# Side-chain swaps in a nanobody directed at an *Alicyclobacillus* cupin domain protein

The starting design is a nanobody (VHH) that lies against a cupin domain protein from *Alicyclobacillus*, using all three CDR loops and part of its framework. Every structure and binding outcome described here is computed rather than measured.

Target sequence: MSESYFATSVAWDGRADYDPVFTQLEQLQGFTAAEGVKLHPLFTQNMTLSYATLTPGSVVPMHQHPEEQLSIVLQGRLVFEVGHRREEVGPGGVVAIPGNVPHQVTAGPEPCTVVDVFAPPREGFRVLLAQAEAQAEASAEGRD

Starting nanobody: EVQLVESGGGLVQAGGSLRLSCVASGITFGLFLMAWYRQPPGNERDWVATISADETDYADSVKGRFTVSRDNAKNTLYLQMNSLEPEDTATYYCWDFWNDIWGQGTLVTVSS

Predicted starting complex, target first:
Amino acid sequence: MSESYFATSVAWDGRADYDPVFTQLEQLQGFTAAEGVKLHPLFTQNMTLSYATLTPGSVVPMHQHPEEQLSIVLQGRLVFEVGHRREEVGPGGVVAIPGNVPHQVTAGPEPCTVVDVFAPPREGFRVLLAQAEAQAEASAEGRD
Amino acid sequence: EVQLVESGGGLVQAGGSLRLSCVASGITFGLFLMAWYRQPPGNERDWVATISADETDYADSVKGRFTVSRDNAKNTLYLQMNSLEPEDTATYYCWDFWNDIWGQGTLVTVSS
């Protein structure tokens, strides 16, 4: 019988694949992804987290992607349309969206915030974040 | 099914202008976050311009010469390219962030 199934102790050798990150959702850099919708990504090796802020009535347009997604509503109420299902979700609600299933999200009459987690990482977020950082530097140098 | 098709490429003399189009099909709510990229011959694909809601952003090499715009009624993204230089020679691609899809590209050749 393999002893590996029932480890009696665990030791950490001091190595990690990336430096741990401690931050606040509101401090993440972001970009405007649709009218009234801003996304603020944080990347790990195997996941993307995105802190989404939505103004009242704003819409994350119908879309799909291969990465599966968890959405966690922090503030406000939103209507999630996922495949053929449509449900209103409030704070503490969680929606699991399988890969390649079309979905749309509509914010209610109050400001909303949602944390999305994707696996594997949504690499397009990385590209756009880099552009937003470059734009911020250019504006600080050439505009007031 | 969402698809993107670029057009408007061709051969143009340095100093000239071209307008590229990217027509999207299968999009219900218009074009919200789109970008133009280009791939020069023998090189990697480089970012050119992004449009998101009412915000635009440009690579330094094209600022002041290129303008990205969209017409959501026609589901069409545009890239107006002025004062073209030989270094602008590339295959130009449009990209839809939300759906993570690319067009097939349109070739722009700028001659001396």

Numbering is sequential along each chain, with no antibody scheme, and residues belong to the nanobody unless marked as the target's. In CDR3, Trp95, Phe97 and Trp98 cover a largely nonpolar patch that includes target strand residues Phe31, Ala33 and Leu39 and target helix residues Gly124, Phe125 and Leu128. CDR1 meets the target loop around Pro61, CDR2 reaches target Thr32, and framework residues Tyr37 and Trp47 hydrogen-bond to target Gln131. Each candidate is compared with the baseline, the best design so far.

## Phe29Tyr, Leu33Phe, Thr50Pro and Ser52Arg

In CDR1, Phe29 touches target Pro61 and Met62, and Leu33 touches target Ala33 and Leu128. In CDR2, Thr50 and Ser52 hydrogen-bond to target Gln131 and the target Thr32 backbone, respectively. With all four swaps, predicted affinity is lower. Three positions keep their contacts, but Pro50 and Trp47 make no hydrogen bond to target Gln131, a plausible cost that cannot be assigned to one swap.

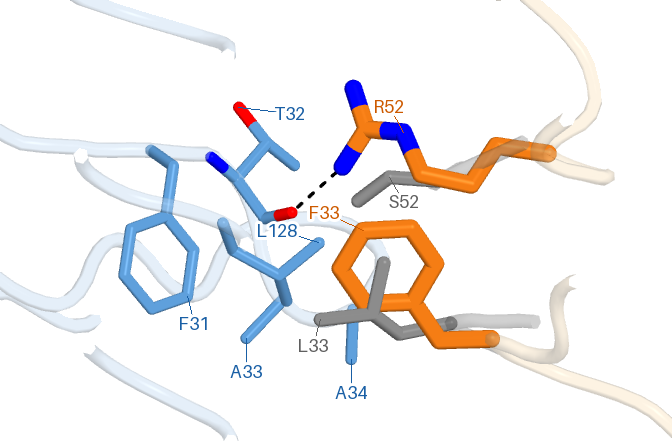
Leu33Phe and Ser52Arg are shown with old side chains in gray, new ones in orange, and target residues including Thr32, Ala33 and Leu128 in blue. Here and below, any dashes link polar atoms that lie close in one sampled model; only those that persist from model to model count as bonds in the text.

## Phe97Asn

Phe97 sits among target Phe31, Leu39, Gly124, Phe125 and Leu128. Asparagine is predicted to be strongly deleterious. No reliable pose emerges, probably because a small polar amide cannot replace a ring in this hydrophobic pocket.

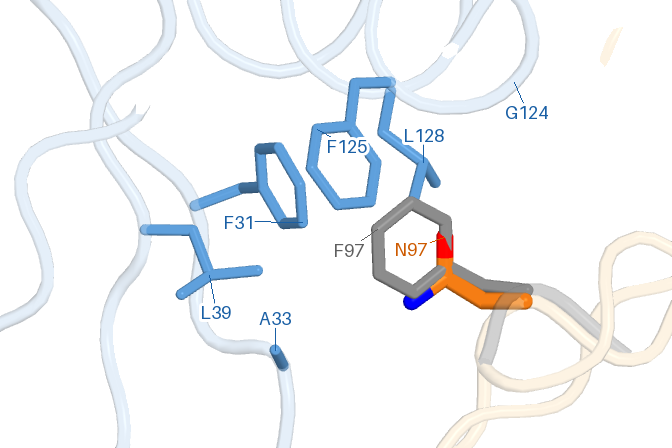
Phe97Asn is shown with target Phe31, Leu39 and Phe125.

## Phe32Tyr, Thr50Val, Asp57Glu and Asn99Val

Phe32 rests on target Pro61, Thr50 bonds to target Gln131, and Asp57 grazes the target helix. Asn99 touches target His63 and hydrogen-bonds to the target Gln64 backbone. The combination is predicted to be deleterious. Val50 reaches target Leu128 and Glu57 bonds to target Gln135, but Tyr32 and Val99 make only glancing contact. Lost hydrogen bonds to target Gln64, Arg122 and Gln131 may outweigh the gains.

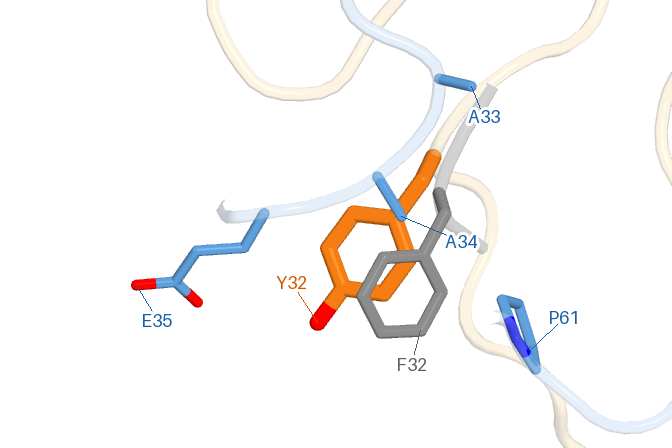
Phe32Tyr appears beside target Ala33, Ala34 and Pro61.

## Phe32Gly

This swap removes the CDR1 ring that lies on target Pro61. Predicted affinity is higher, and the candidate becomes the baseline. Glycine itself hardly touches the target, but Leu33 and Ser52 gain hydrogen bonds to the backbone of target Ala33 and Ala34, respectively, and Glu55 meets target Thr32. Removing bulk probably lets the loops settle against this strand, although Phe29 leaves target Met62.

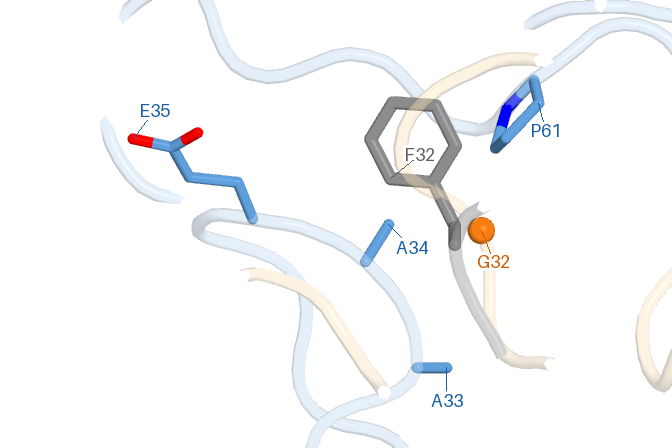
Phe32Gly is drawn with target Ala33, Ala34 and Pro61.

## Gly30Asn, Leu33Phe, Ser52Val and Asp54Ser

Gly30 and Asp54 have no stable contacts. Leu33 touches target Phe31, Ala33 and Leu128, while Ser52 bonds to the backbone of target Thr32 and Ala34. The set is predicted to be beneficial, and all four swaps enter the baseline. Phe33 retains leucine's neighbours, Asn30 meets target Pro61, Val52 meets target Ala33, and framework Trp102 reaches target Val127. Added packing seems to compensate for several lost hydrogen bonds, though no single swap can be credited.

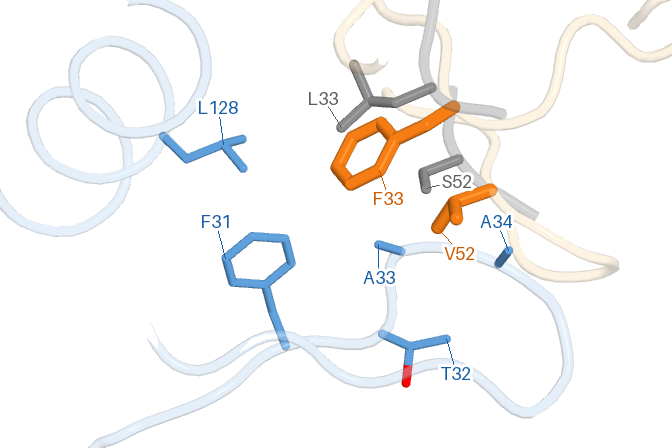
Leu33Phe and Ser52Val appear with target Phe31, Ala33 and Leu128.

## Trp95Asp

Trp95 lies along the target helix at Gly124, Val127 and Leu128. With aspartate, predicted affinity is far lower. The new residue holds no lasting contact, and Tyr37 loses its bond to target Gln131. A short, charged side chain is presumably a poor cover for this nonpolar surface.

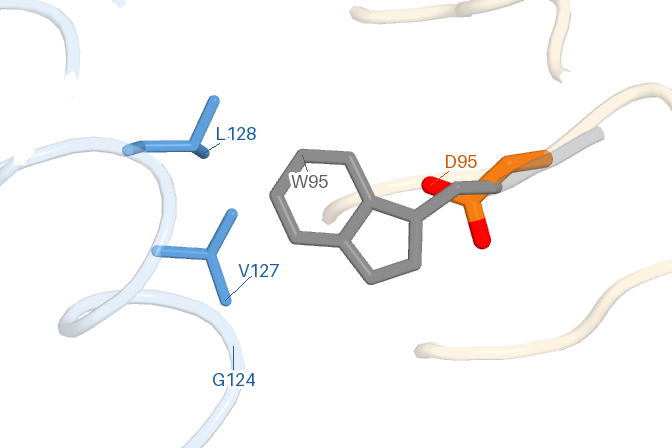
Trp95Asp is shown with target Gly124, Val127 and Leu128.

## Thr28Gly, Gly32Val, Phe33Asn and Ala53Gly

Thr28 has no stable partner, Gly32 grazes target Ala33, Phe33 contacts target Phe31, Ala33 and Leu128, and Ala53 touches target Glu35. Together these swaps lower predicted affinity. Val32 gains target Ala34 and Pro61, and Asn33 bonds to the target Ala33 backbone, but position 33 gives up target Phe31 and Leu128, and Gly53 loses contact. Reduced hydrophobic packing is one possible cause.

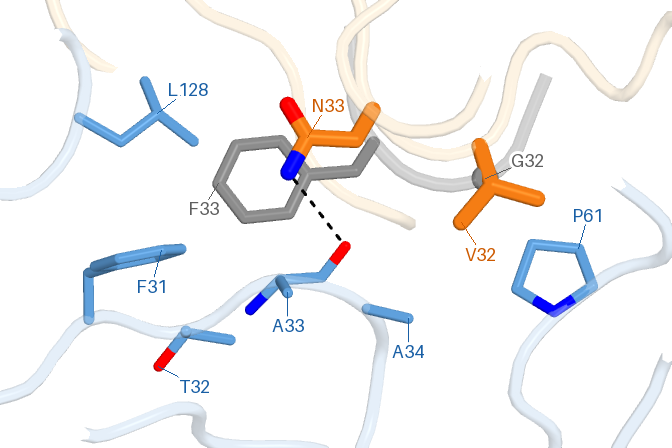
Phe33Asn and Gly32Val appear with target Phe31, Ala33, Pro61 and Leu128.

## Phe29Ala

In the current baseline, Phe29 of CDR1 no longer touches the target consistently. Trimming it to alanine is predicted to be beneficial, and the swap is carried forward. Alanine also lacks a stable partner, so the contacts do not explain the gain.

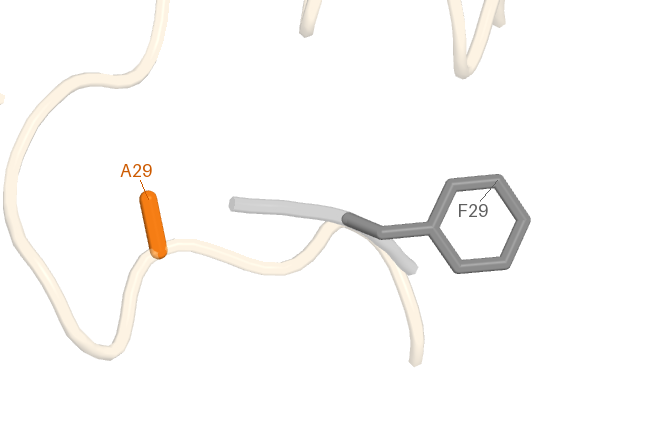
Phe29Ala is shown with the old binder laid onto the new pose and no target residue near enough to draw.

## Asn99His

Asn99 in CDR3 lies against target His63 and bonds to the target Gln64 backbone. Histidine gives lower predicted affinity. It keeps the first contact but loses the bond, and Thr28 also loses a hydrogen bond to target Gln64. The ring probably cannot reproduce the amide's bonding geometry.

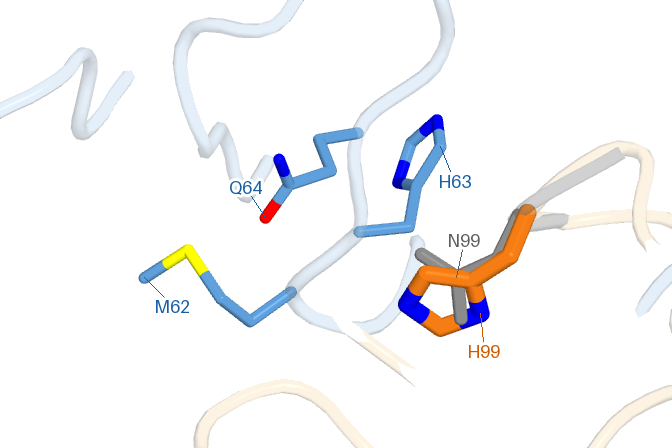
Asn99His is drawn with target Met62, His63 and Gln64.

## Val52Leu

Val52 in CDR2 rests on target Ala33. Lengthening it to leucine is predicted to be deleterious. Leucine adds target Thr32 and Ala34, yet Phe33, Phe97 and Trp102 lose target Phe31, Gly124 and Val127, respectively. The extra reach may disturb the fit elsewhere.

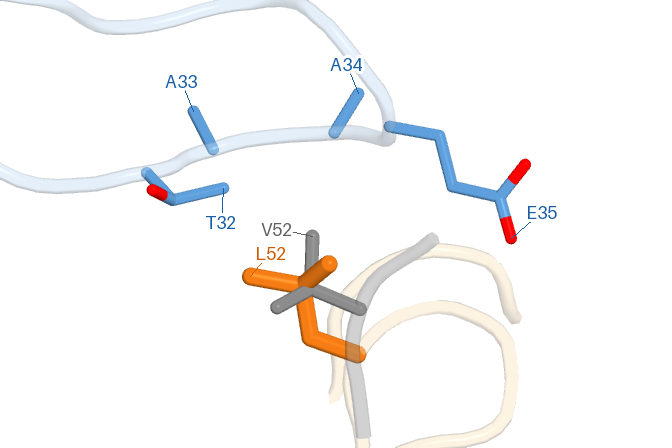
Val52Leu appears beside target Thr32, Ala33 and Ala34.

## Phe33Tyr

Phe33 bridges target Phe31, Ala33 and Leu128. Adding a hydroxyl is predicted to be neutral, and the baseline keeps phenylalanine. Tyrosine touches the same residues, suggesting that the shared ring does the work.

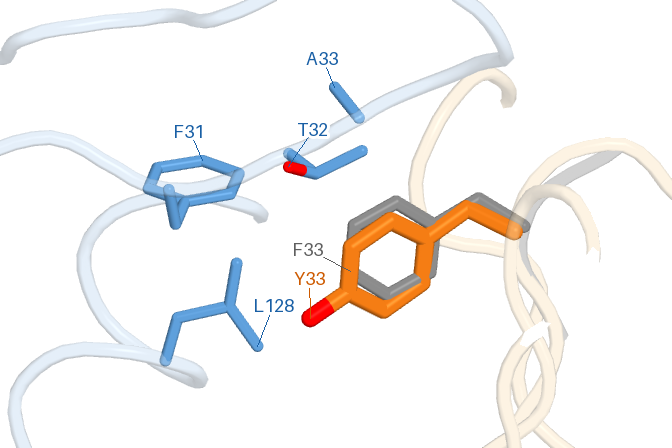
Phe33Tyr is shown with target Phe31, Ala33 and Leu128.

## Phe97Tyr

Phe97 occupies the pocket between the target's strands and helix, beside target Leu39 and Phe125. Here an added hydroxyl lowers predicted affinity sharply. Tyrosine keeps most contacts but loses target Gly124, while Trp95 and Trp102 leave target Val127. The pocket may be too tight or too nonpolar for the hydroxyl.

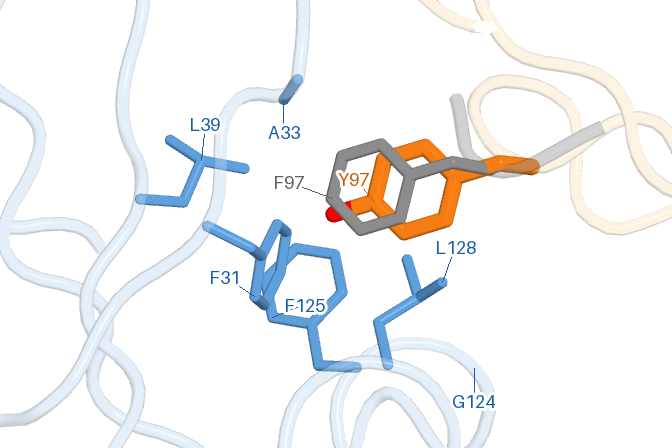
Phe97Tyr appears among target Phe31, Leu39, Gly124 and Phe125.

## Val52Phe

An aromatic ring replaces the valine lying on target Ala33. The swap is predicted to be strongly deleterious. Phenylalanine spans target Thr32 to Ala34, but Asn30 loses target Pro61 and Trp102 loses target Val127. Taken with leucine, this suggests a penalty that grows with size.

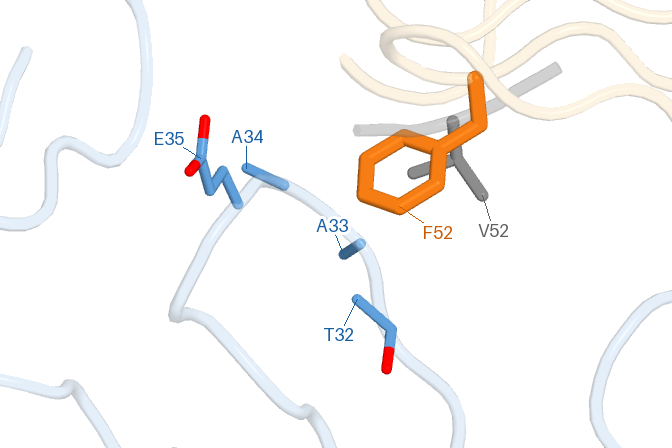
Val52Phe is drawn with target Thr32, Ala33 and Ala34.

## Phe97Ser

Serine replaces the ring enclosed by target Phe31, Leu39, Gly124, Phe125 and Leu128. Predicted affinity is much lower. Serine only brushes target Arg122 and Leu128, and Trp95 and Asp100 each lose a helix contact. A new bond from Asp57 to target Gln135 apparently cannot offset the vacated pocket.

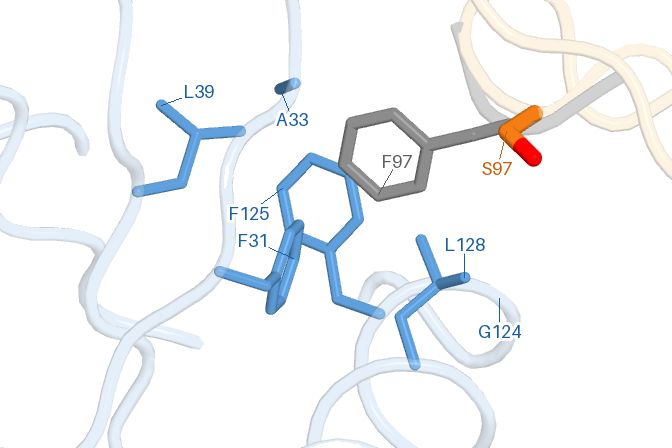
Phe97Ser is shown with target Phe31, Leu39, Phe125 and Leu128.

## Trp95Phe, Phe97Leu, Asn99Glu and Asp100Ser

Trp95 covers the target helix, Phe97 fills the pocket, and Asn99 bonds to target Gln64. Asp100 forms a salt bridge with target Arg122 while lying near the like charge of target Glu67. This CDR3 combination is predicted to be highly deleterious. The pose shifts, Phe95 scarcely touches the helix, and Leu97 misses target Phe31, Leu39 and Phe125. Glu99 keeps the backbone bond and Ser100 bonds to target Glu67 and Arg122, so lost aromatic packing is the likelier cause, although the effects cannot be separated.

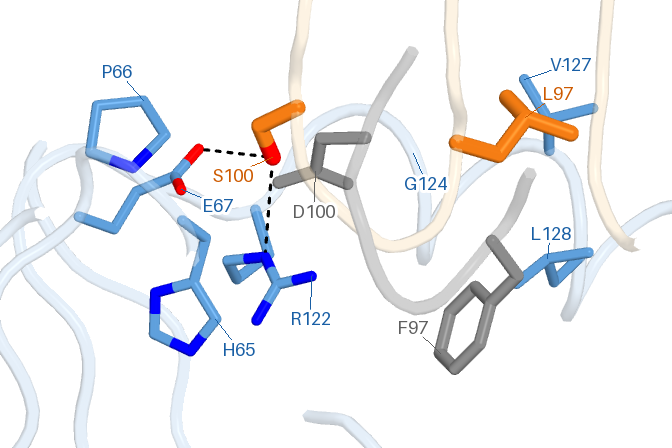
Phe97Leu and Asp100Ser appear with target Glu67, Arg122, Val127 and Leu128.

## The accumulated swaps

The best design carries Phe29Ala, Gly30Asn, Phe32Gly, Leu33Phe, Ser52Val and Asp54Ser. Its predicted affinity is far higher than that of the starting design, and its interface is modelled with confidence.

Final nanobody: EVQLVESGGGLVQAGGSLRLSCVASGITANLGFMAWYRQPPGNERDWVATIVASETDYADSVKGRFTVSRDNAKNTLYLQMNSLEPEDTATYYCWDFWNDIWGQGTLVTVSS

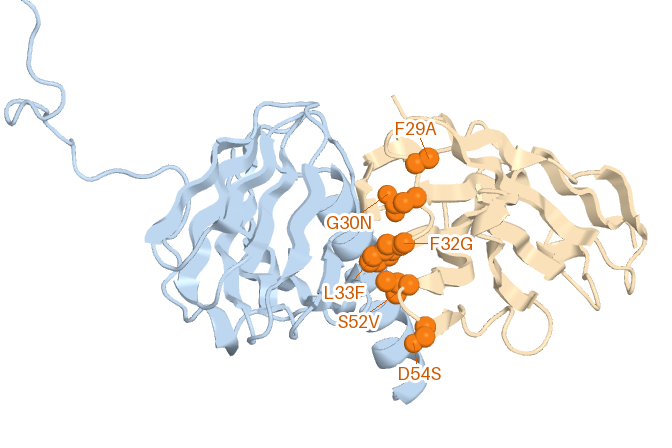
The final complex shows the target in pale blue, the nanobody in pale orange, and side chains that differ from the start as orange spheres.

## What the target asks of a binder

The predictions favor an aromatic CDR3 core, with Phe97 in the hydrophobic pocket and Trp95 on the target helix. Trp98 also makes broad contact, though no swap tests it. Polar anchors surround this core: Asn99 bonds to the target Gln64 backbone, Asp100 pairs with target Arg122, and Tyr37 bonds to target Gln131.

In CDR1 and CDR2, the predictions favor alanine at 29, glycine at 32, either phenylalanine or tyrosine at 33, and a compact residue such as valine at 52. They argue against small polar residues or even tyrosine at 97, aspartate at 95, histidine at 99, and bulk at 52, where extra local contacts come with losses elsewhere in the interface.